Substitutions in a nanobody against a RusA family endodeoxyribonuclease

The target is a RusA family crossover junction endodeoxyribonuclease from Nocardiaceae, possibly one domain of the full protein. Enzymes of this family cut branched DNA junctions.

Target sequence: MTRSGTTYTLDIPHERPPMTANDQRRATWPQVRVAKSRTASDVAWMARQAKLQPIPGPVRVTVTWWAPNARRRDPDCLGPWCKAALDALVSCGVLVDDSSRFVLSVTQEIRLDRENPRITITLEPEEGDHA

The site is mostly helical, taking in target residues from R33 to Q49 and from A84 to S91, along with the loop prolines P13 and P18. The binder is a nanobody with three binding loops, CDR1 to CDR3. Both chains are numbered sequentially, without an antibody numbering scheme.

Starting nanobody: QVQLVESGGGLVQAGGSLRLSCAASGSIEYIGTMGWYRQAPGKERELVAAIFSRGYTYYADSVKGRFTISRDNAKNTVYLQMNSLKPEDTAVYYCNFFVPLLGTGSDIIYDYWGKGTPVTVSS

Modelled complex:
Amino acid sequence: MTRSGTTYTLDIPHERPPMTANDQRRATWPQVRVAKSRTASDVAWMARQAKLQPIPGPVRVTVTWWAPNARRRDPDCLGPWCKAALDALVSCGVLVDDSSRFVLSVTQEIRLDRENPRITITLEPEEGDHA
Amino acid sequence: QVQLVESGGGLVQAGGSLRLSCAASGSIEYIGTMGWYRQAPGKERELVAAIFSRGYTYYADSVKGRFTISRDNAKNTVYLQMNSLKPEDTAVYYCNFFVPLLGTGSDIIYDYWGKGTPVTVSS
Repeated sequence: MTRSGTTYTLDIPHERPPMTANDQRRATWPQVRVAKSRTASDVAWMARQAKLQPIPGPVRVTVTWWAPNARRRDPDCLGPWCKAALDALVSCGVLVDDSSRFVLSVTQEIRLDRENPRITITLEPEEGDHA
Repeated sequence: QVQLVESGGGLVQAGGSLRLSCAASGSIEYIGTMGWYRQAPGKERELVAAIFSRGYTYYADSVKGRFTISRDNAKNTVYLQMNSLKPEDTAVYYCNFFVPLLGTGSDIIYDYWGKGTPVTVSS
């Protein structure tokens, strides 16, 4: 197994997503726009602060919500967050675009961290020999 | 057209205090992270403090415990209370707003900077 590129991780200080998939189904359009704006600006700011360089090739993405409690949650609750985050990474130049050509997969995970709840984005560039 | 106007800088003796303000003009639906940066002569601009829309704050190690950032969303204004000032805090201080414009066809995050307000801390 051959690893390519450097893995990058951004820690976003979101104790919870501004809007889950379930929330979005009930939300008004202005509420959806505000939630997207919060995620987009915070992801872009953290990418700038981390001095994250443009990634010219395709990536695999893992988004992990380190939740503050063990409350039961749907595994796809992060959908709106992930979409807004990827759009922000394109807008600030870290990703070329968020099509399947450049974002090969998006894995969503929920884990527990009572002391430091947050959402992390891990970017794994995909290049090199897969044989 | 968004313009950021800083105020509150000046000359102060070591151990003194200053309060910086930065207000945004124009019509802004949502402001994300607001922050303060500083640049001393011959040095790179560095982050001093940032405050996220949900109130999370970030401080450079060199200012923790001495500086406090806050924001007033109704006035589109960010503040920096600077206490126990030291000569090494001497710099031009810049405010910075991240403003996402999300919508059909163009999802852009604008990065607005003020013109800077000089702060001089004498011994």

Every structure and outcome here is a computational prediction, and none comes from an experiment. Each variant is built from the working design, meaning the best so far, and is compared with it.

1. Q: What does T33S do in the nanobody's CDR1? A: It brings a large predicted loss and is discarded. Threonine and serine both lie against target W45, so the contacts alone do not explain the drop. Serine lacks threonine's methyl branch, which may be needed for a close fit beside the indole ring.

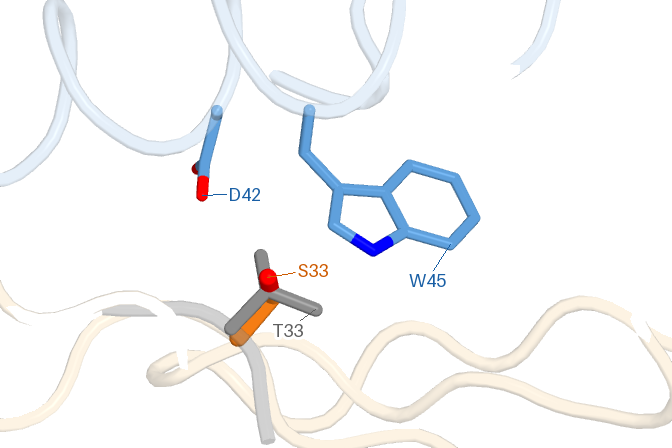
T33S near target D42 and W45, with the old side chain in gray, the new one in orange and target residues in blue. Dashes in these pictures mark polar contacts in a single prediction; the text follows the consensus of the predictions, so the two can differ.

2. Q: How does V99L in CDR3 fare? A: It scores far below the working design and is dropped. V99 has no lasting contact with the target, and the leucine variant cannot be placed reliably. The valine may help shape the loop, though no contact shows this.

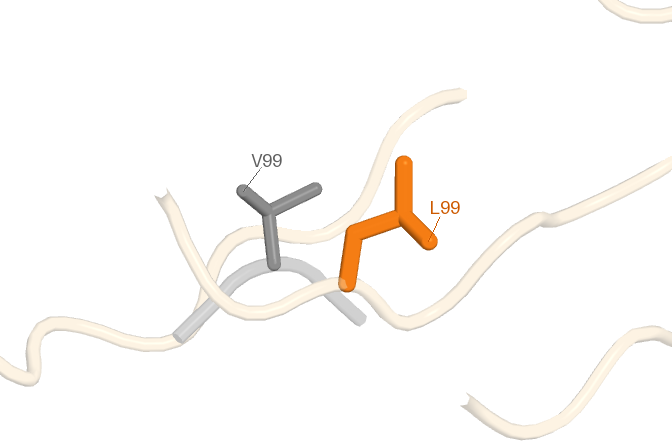
V99L, with no target residue near enough to draw.

3. Q: What follows from Y58H in CDR2 together with N96Y and I109L in CDR3? A: The combination is computed to be highly unfavorable and is not kept. Beforehand, Y58 grazes target Q49, N96 makes no consistent contact, and I109 rests on target A40. The variant's position on the target is uncertain, and the loss cannot be assigned to any one substitution.

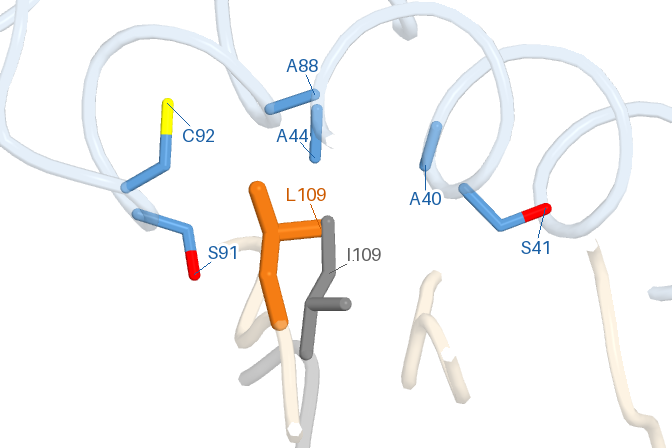
I109L, overlaid on the earlier design's pose, with target A40, S41, A44, A88, S91 and C92.

4. Q: What happens with T33L, F52W and L102Y, one in each loop? A: This variant is far inferior by the score, so the starting sequence stays. T33 originally meets target W45, F52 sits among P13, D42, W45 and M46, and L102 lies along K36 and S37. No dependable arrangement emerges afterward. All three side chains grow, so crowding is plausible, but their effects are not separated.

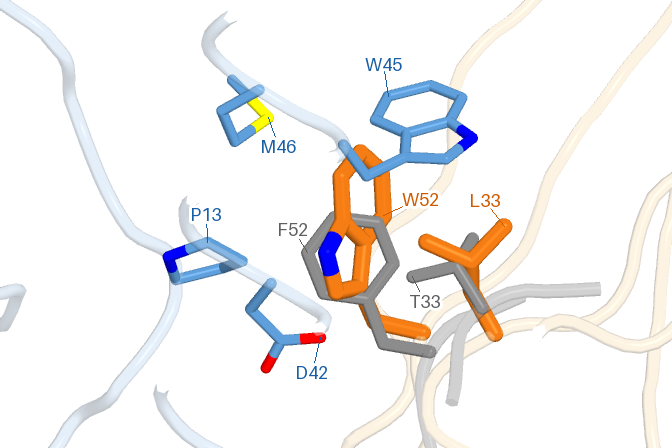
F52W and T33L with target P13, D42, W45 and M46.

5. Q: What is the effect of S53D in CDR2? A: It is predicted to strengthen binding and enters the working design. Serine only brushes target R38, whereas aspartate lies against it and forms a salt bridge. That charge pairing appears to outweigh both the proximity of the negative target D42 and the loss of nanobody I109's contact with target A40.

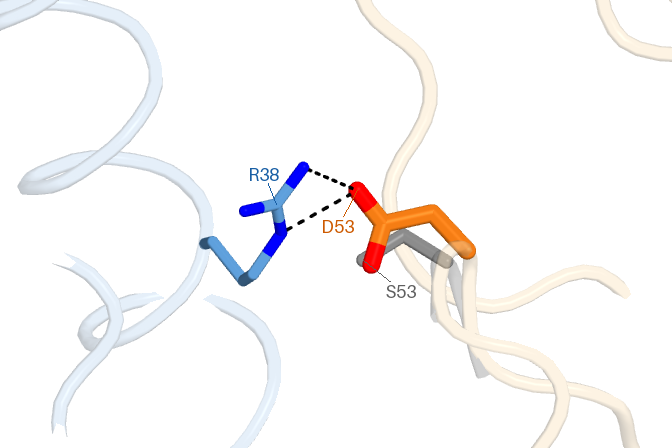
S53D beside target R38.

6. Q: Does L101F in CDR3 make a difference? A: The score is about level, and leucine is retained. Neither side chain engages the target consistently, so the aromatic ring seems to have nothing to work with.

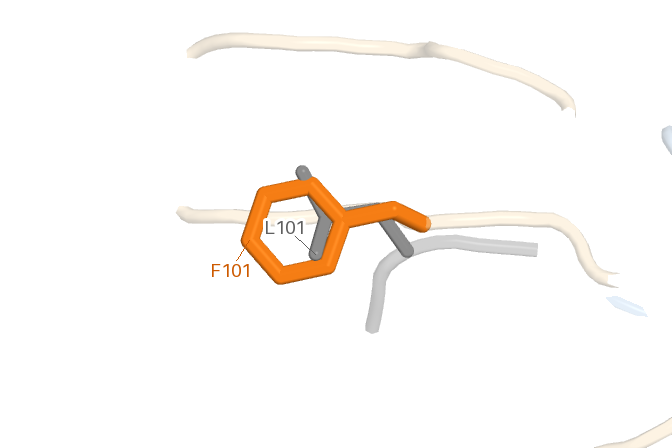
L101F, with no target residue within drawing range.

7. Q: How does D111L in CDR3 compare? A: It is predicted to weaken binding and is set aside. Aspartate forms a salt bridge with target R48, while leucine still touches that arginine but cannot balance its charge. Elsewhere, nanobody I109 regains target A40, while Y58 loses Q49 and L102 loses R33. The missing salt bridge is the likeliest cause.

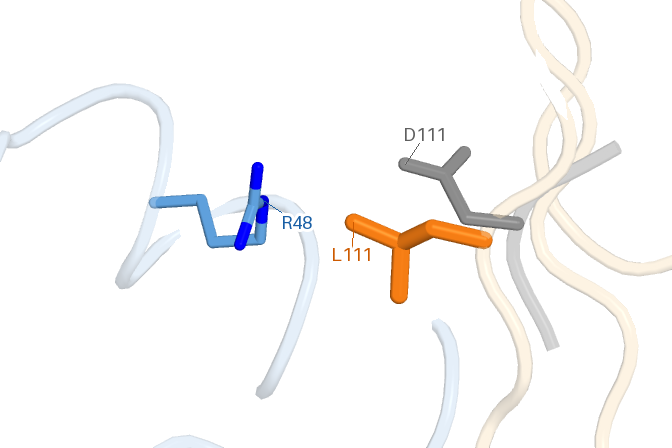
D111L beside target R48.

8. Q: What comes of P100L in CDR3? A: The result is a predicted gain, and it is carried forward with S53D. Proline touches target S37 and S41. Leucine reaches A40, S41, A44 and A88, and its backbone hydrogen-bonds to S41. The small alanines probably leave room for a larger hydrophobic group, and leucine has the backbone NH that proline lacks.

The interface also shifts. Nanobody I31 settles against target S37 and R38, and the L102 backbone bonds to S37. Meanwhile E29 gives up its salt bridge with target R33, Y30 leaves S37, and Y58 loses a hydrogen bond to Q49.

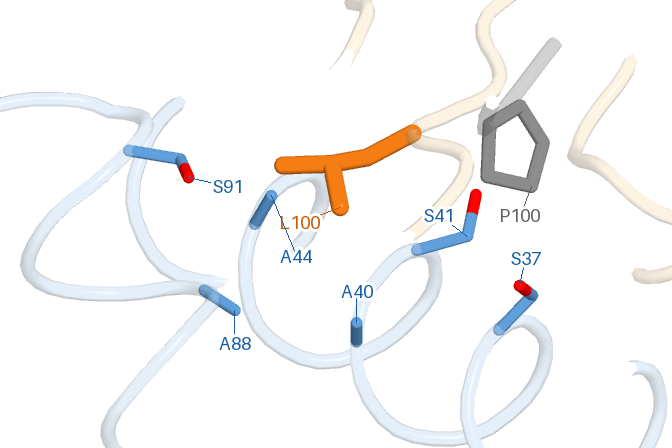
P100L among target S37, A40, S41, A44, A88 and S91.

9. Q: What about T104D in CDR3? A: It is essentially neutral in the prediction and is not adopted. Threonine just skims target W29, and aspartate finds no steady partner. The position appears too peripheral for the added charge to matter.

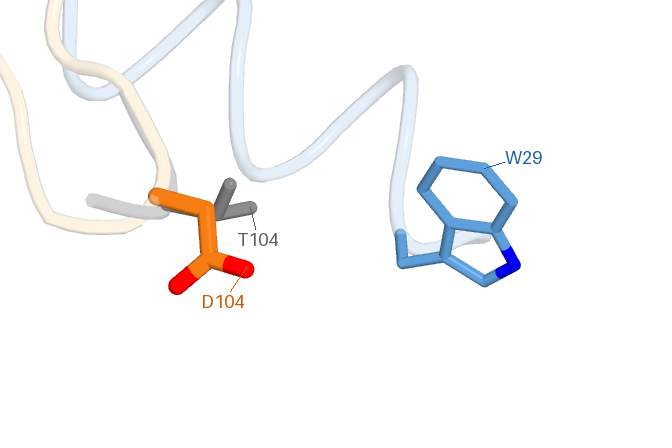
T104D near target W29.

10. Q: How does T33V in CDR1 perform? A: It roughly ties with the working design, so threonine stays. Valine maintains the contact with target W45, while nanobody F98 picks up target S41 and L100 slips off A44. Valine shares threonine's branched shape but has no hydroxyl. Taken with the serine variant, this suggests that shape matters more here than hydrogen bonding.

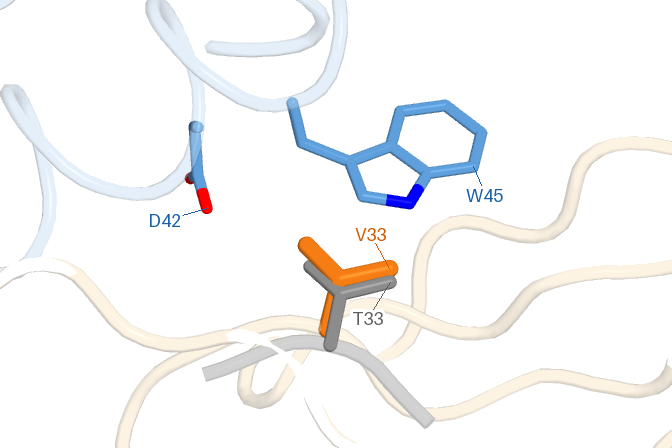
T33V with target D42 and W45.

11. Q: What do E29F and Y30D in CDR1 do alongside A50F in CDR2? A: Together they score above the working design, and all three are kept. Position 29 makes no stable contact before or after, and position 30 loses a marginal one with target R38. Alanine at 50 touches target W45, whereas phenylalanine covers both W45 and M46. Framework residue Y37 also comes against W45, as L47 leaves it, F98 leaves target R48 and L100 leaves A44. Fuller hydrophobic packing by F50 is a reasonable explanation, but no variant tests it alone.

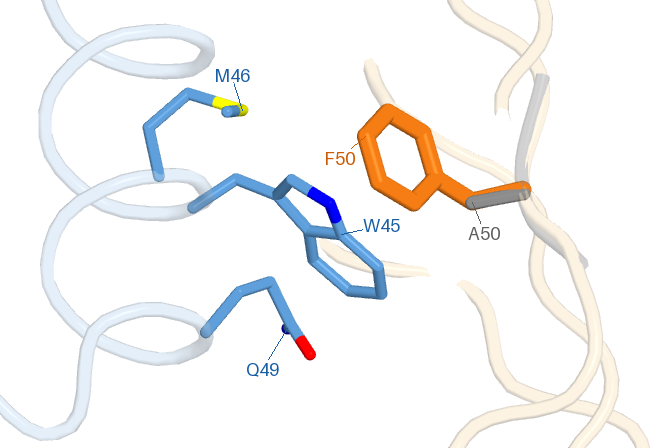
A50F with target W45, M46 and Q49.

12. Q: What results from R54D in CDR2 with F98E and L102Y in CDR3? A: The predicted loss is large, and the working design stands. Beforehand, R54 lies against target R38 despite their like charges, and F98 covers A44 and W45. L102 contacts K36, A40, A84 and D87, with backbone hydrogen bonds to R33 and S37. The variant has no trustworthy placement. A charge on the hydrophobic patch or a bulky ring at 102 could be responsible, and any benefit from R54D would be hidden.

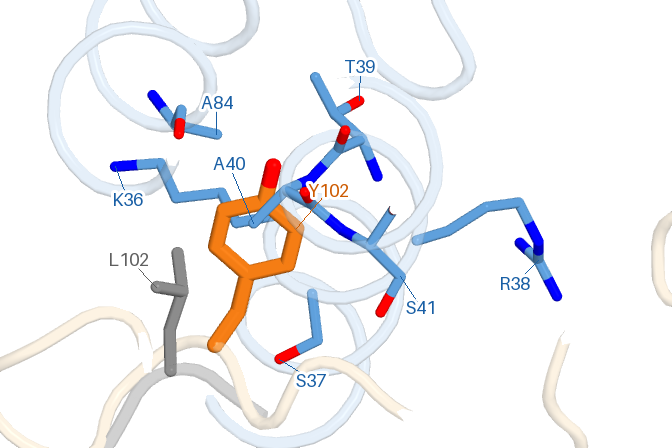
L102Y, overlaid on the earlier design's pose, with target K36, S37, R38, T39, A40, S41 and A84.

13. Q: How does L100I in CDR3 turn out? A: The computed outcome is about even, and leucine remains. Isoleucine preserves the contacts with target A40 and S41, including the backbone hydrogen bond, and trades A88 for A44. Nanobody F98 gains target S41, while I31 loses R38. Either isomer seems able to fill this space, and both supply a backbone NH.

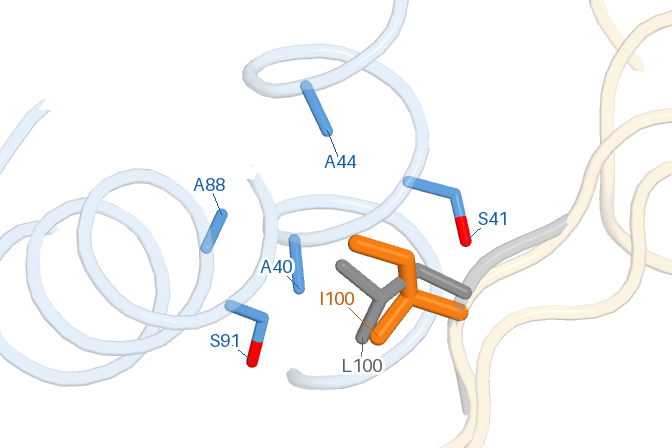
L100I among target A40, S41, A44, A88 and S91.

14. Q: And L102I in the same loop? A: It scores much the same and is not taken up. Isoleucine retains target K36, A40 and the backbone bond to S37, but loses A84, D87 and the bond to R33. Nanobody F98 gains target S41, and D107 comes near the like-charged D87. The retained contacts may be the more important ones.

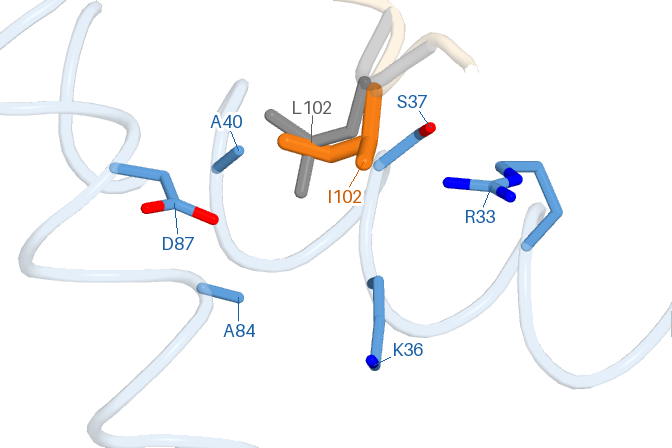
L102I with target R33, K36, S37, A40, A84 and D87.

15. Q: What does T33V do now that the nanobody carries F50? A: Again there is no clear predicted change, and threonine is kept. Both residues rest on target W45. Nanobody N96 gains W45 and F98 gains target S41, while L100 loses its packing against S41. The hydroxyl still appears dispensable.

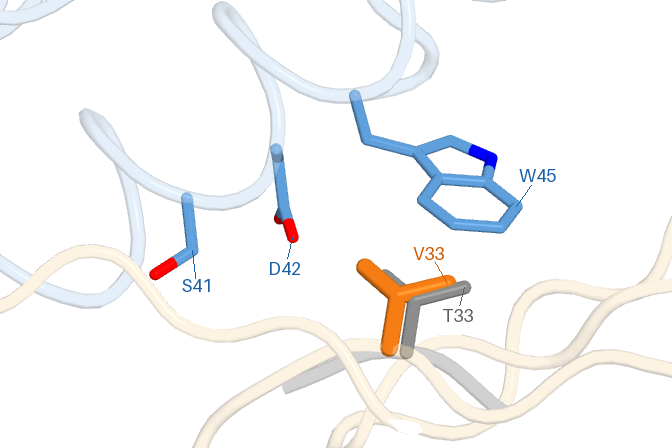
T33V with target S41, D42 and W45.

16. Q: Does Y56F in CDR2 alter anything? A: The two designs are about equal by the score, so tyrosine stays. Either ring lies against target P13, suggesting that the aromatic face makes the contact and the hydroxyl adds little.

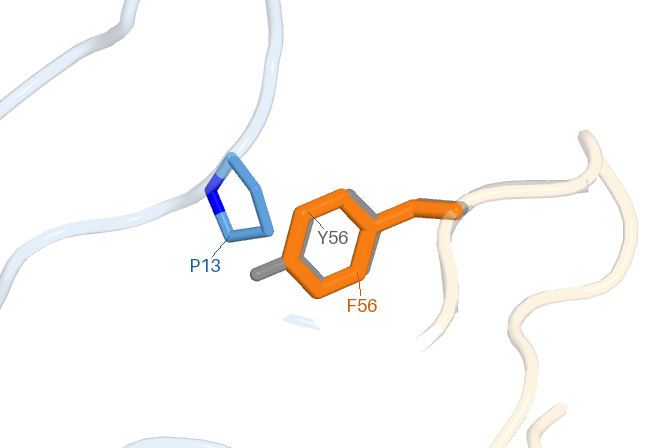
Y56F beside target P13.

The best design overall is variant 11, which carries E29F, Y30D, A50F, S53D and P100L. It scores far above the starting nanobody, and its interface is predicted with confidence.

Final nanobody: QVQLVESGGGLVQAGGSLRLSCAASGSIFDIGTMGWYRQAPGKERELVAFIFDRGYTYYADSVKGRFTISRDNAKNTVYLQMNSLKPEDTAVYYCNFFVLLLGTGSDIIYDYWGKGTPVTVSS

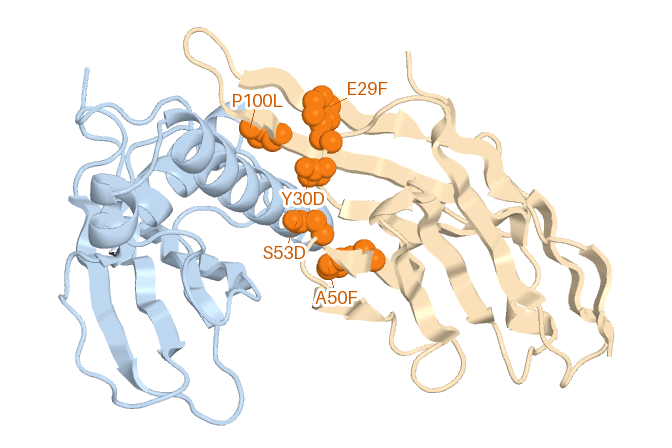
The whole final complex, with the target in pale blue, the nanobody in pale orange and side chains that differ from the start as orange spheres.

For this target, the predictions favor hydrophobic cover around W45 and M46. Nanobody F50, F52 and F98 provide it with framework Y37, and an aromatic ring at 56 extends it to target P13. Beside W45, position 33 suits a small branched side chain, either threonine or valine.

Along the helices, the predictions favor leucine or isoleucine at nanobody positions 100 and 102. Their side chains pack around target A40 while their backbones hydrogen-bond to S41 and S37, respectively. They also favor aspartates facing the target's arginines, with D53 at R38 and D111 at R48. Positions 101 and 104 appear to offer little, at least with the substitutions tried.

The models argue against serine at 33, leucine at 99, proline at 100 and replacing the charge at 111 with leucine. Tyrosine at 102, glutamate at 98, tryptophan at 52 and leucine at 33 also call for caution, although each appears only in combinations with large predicted losses and none is tested alone.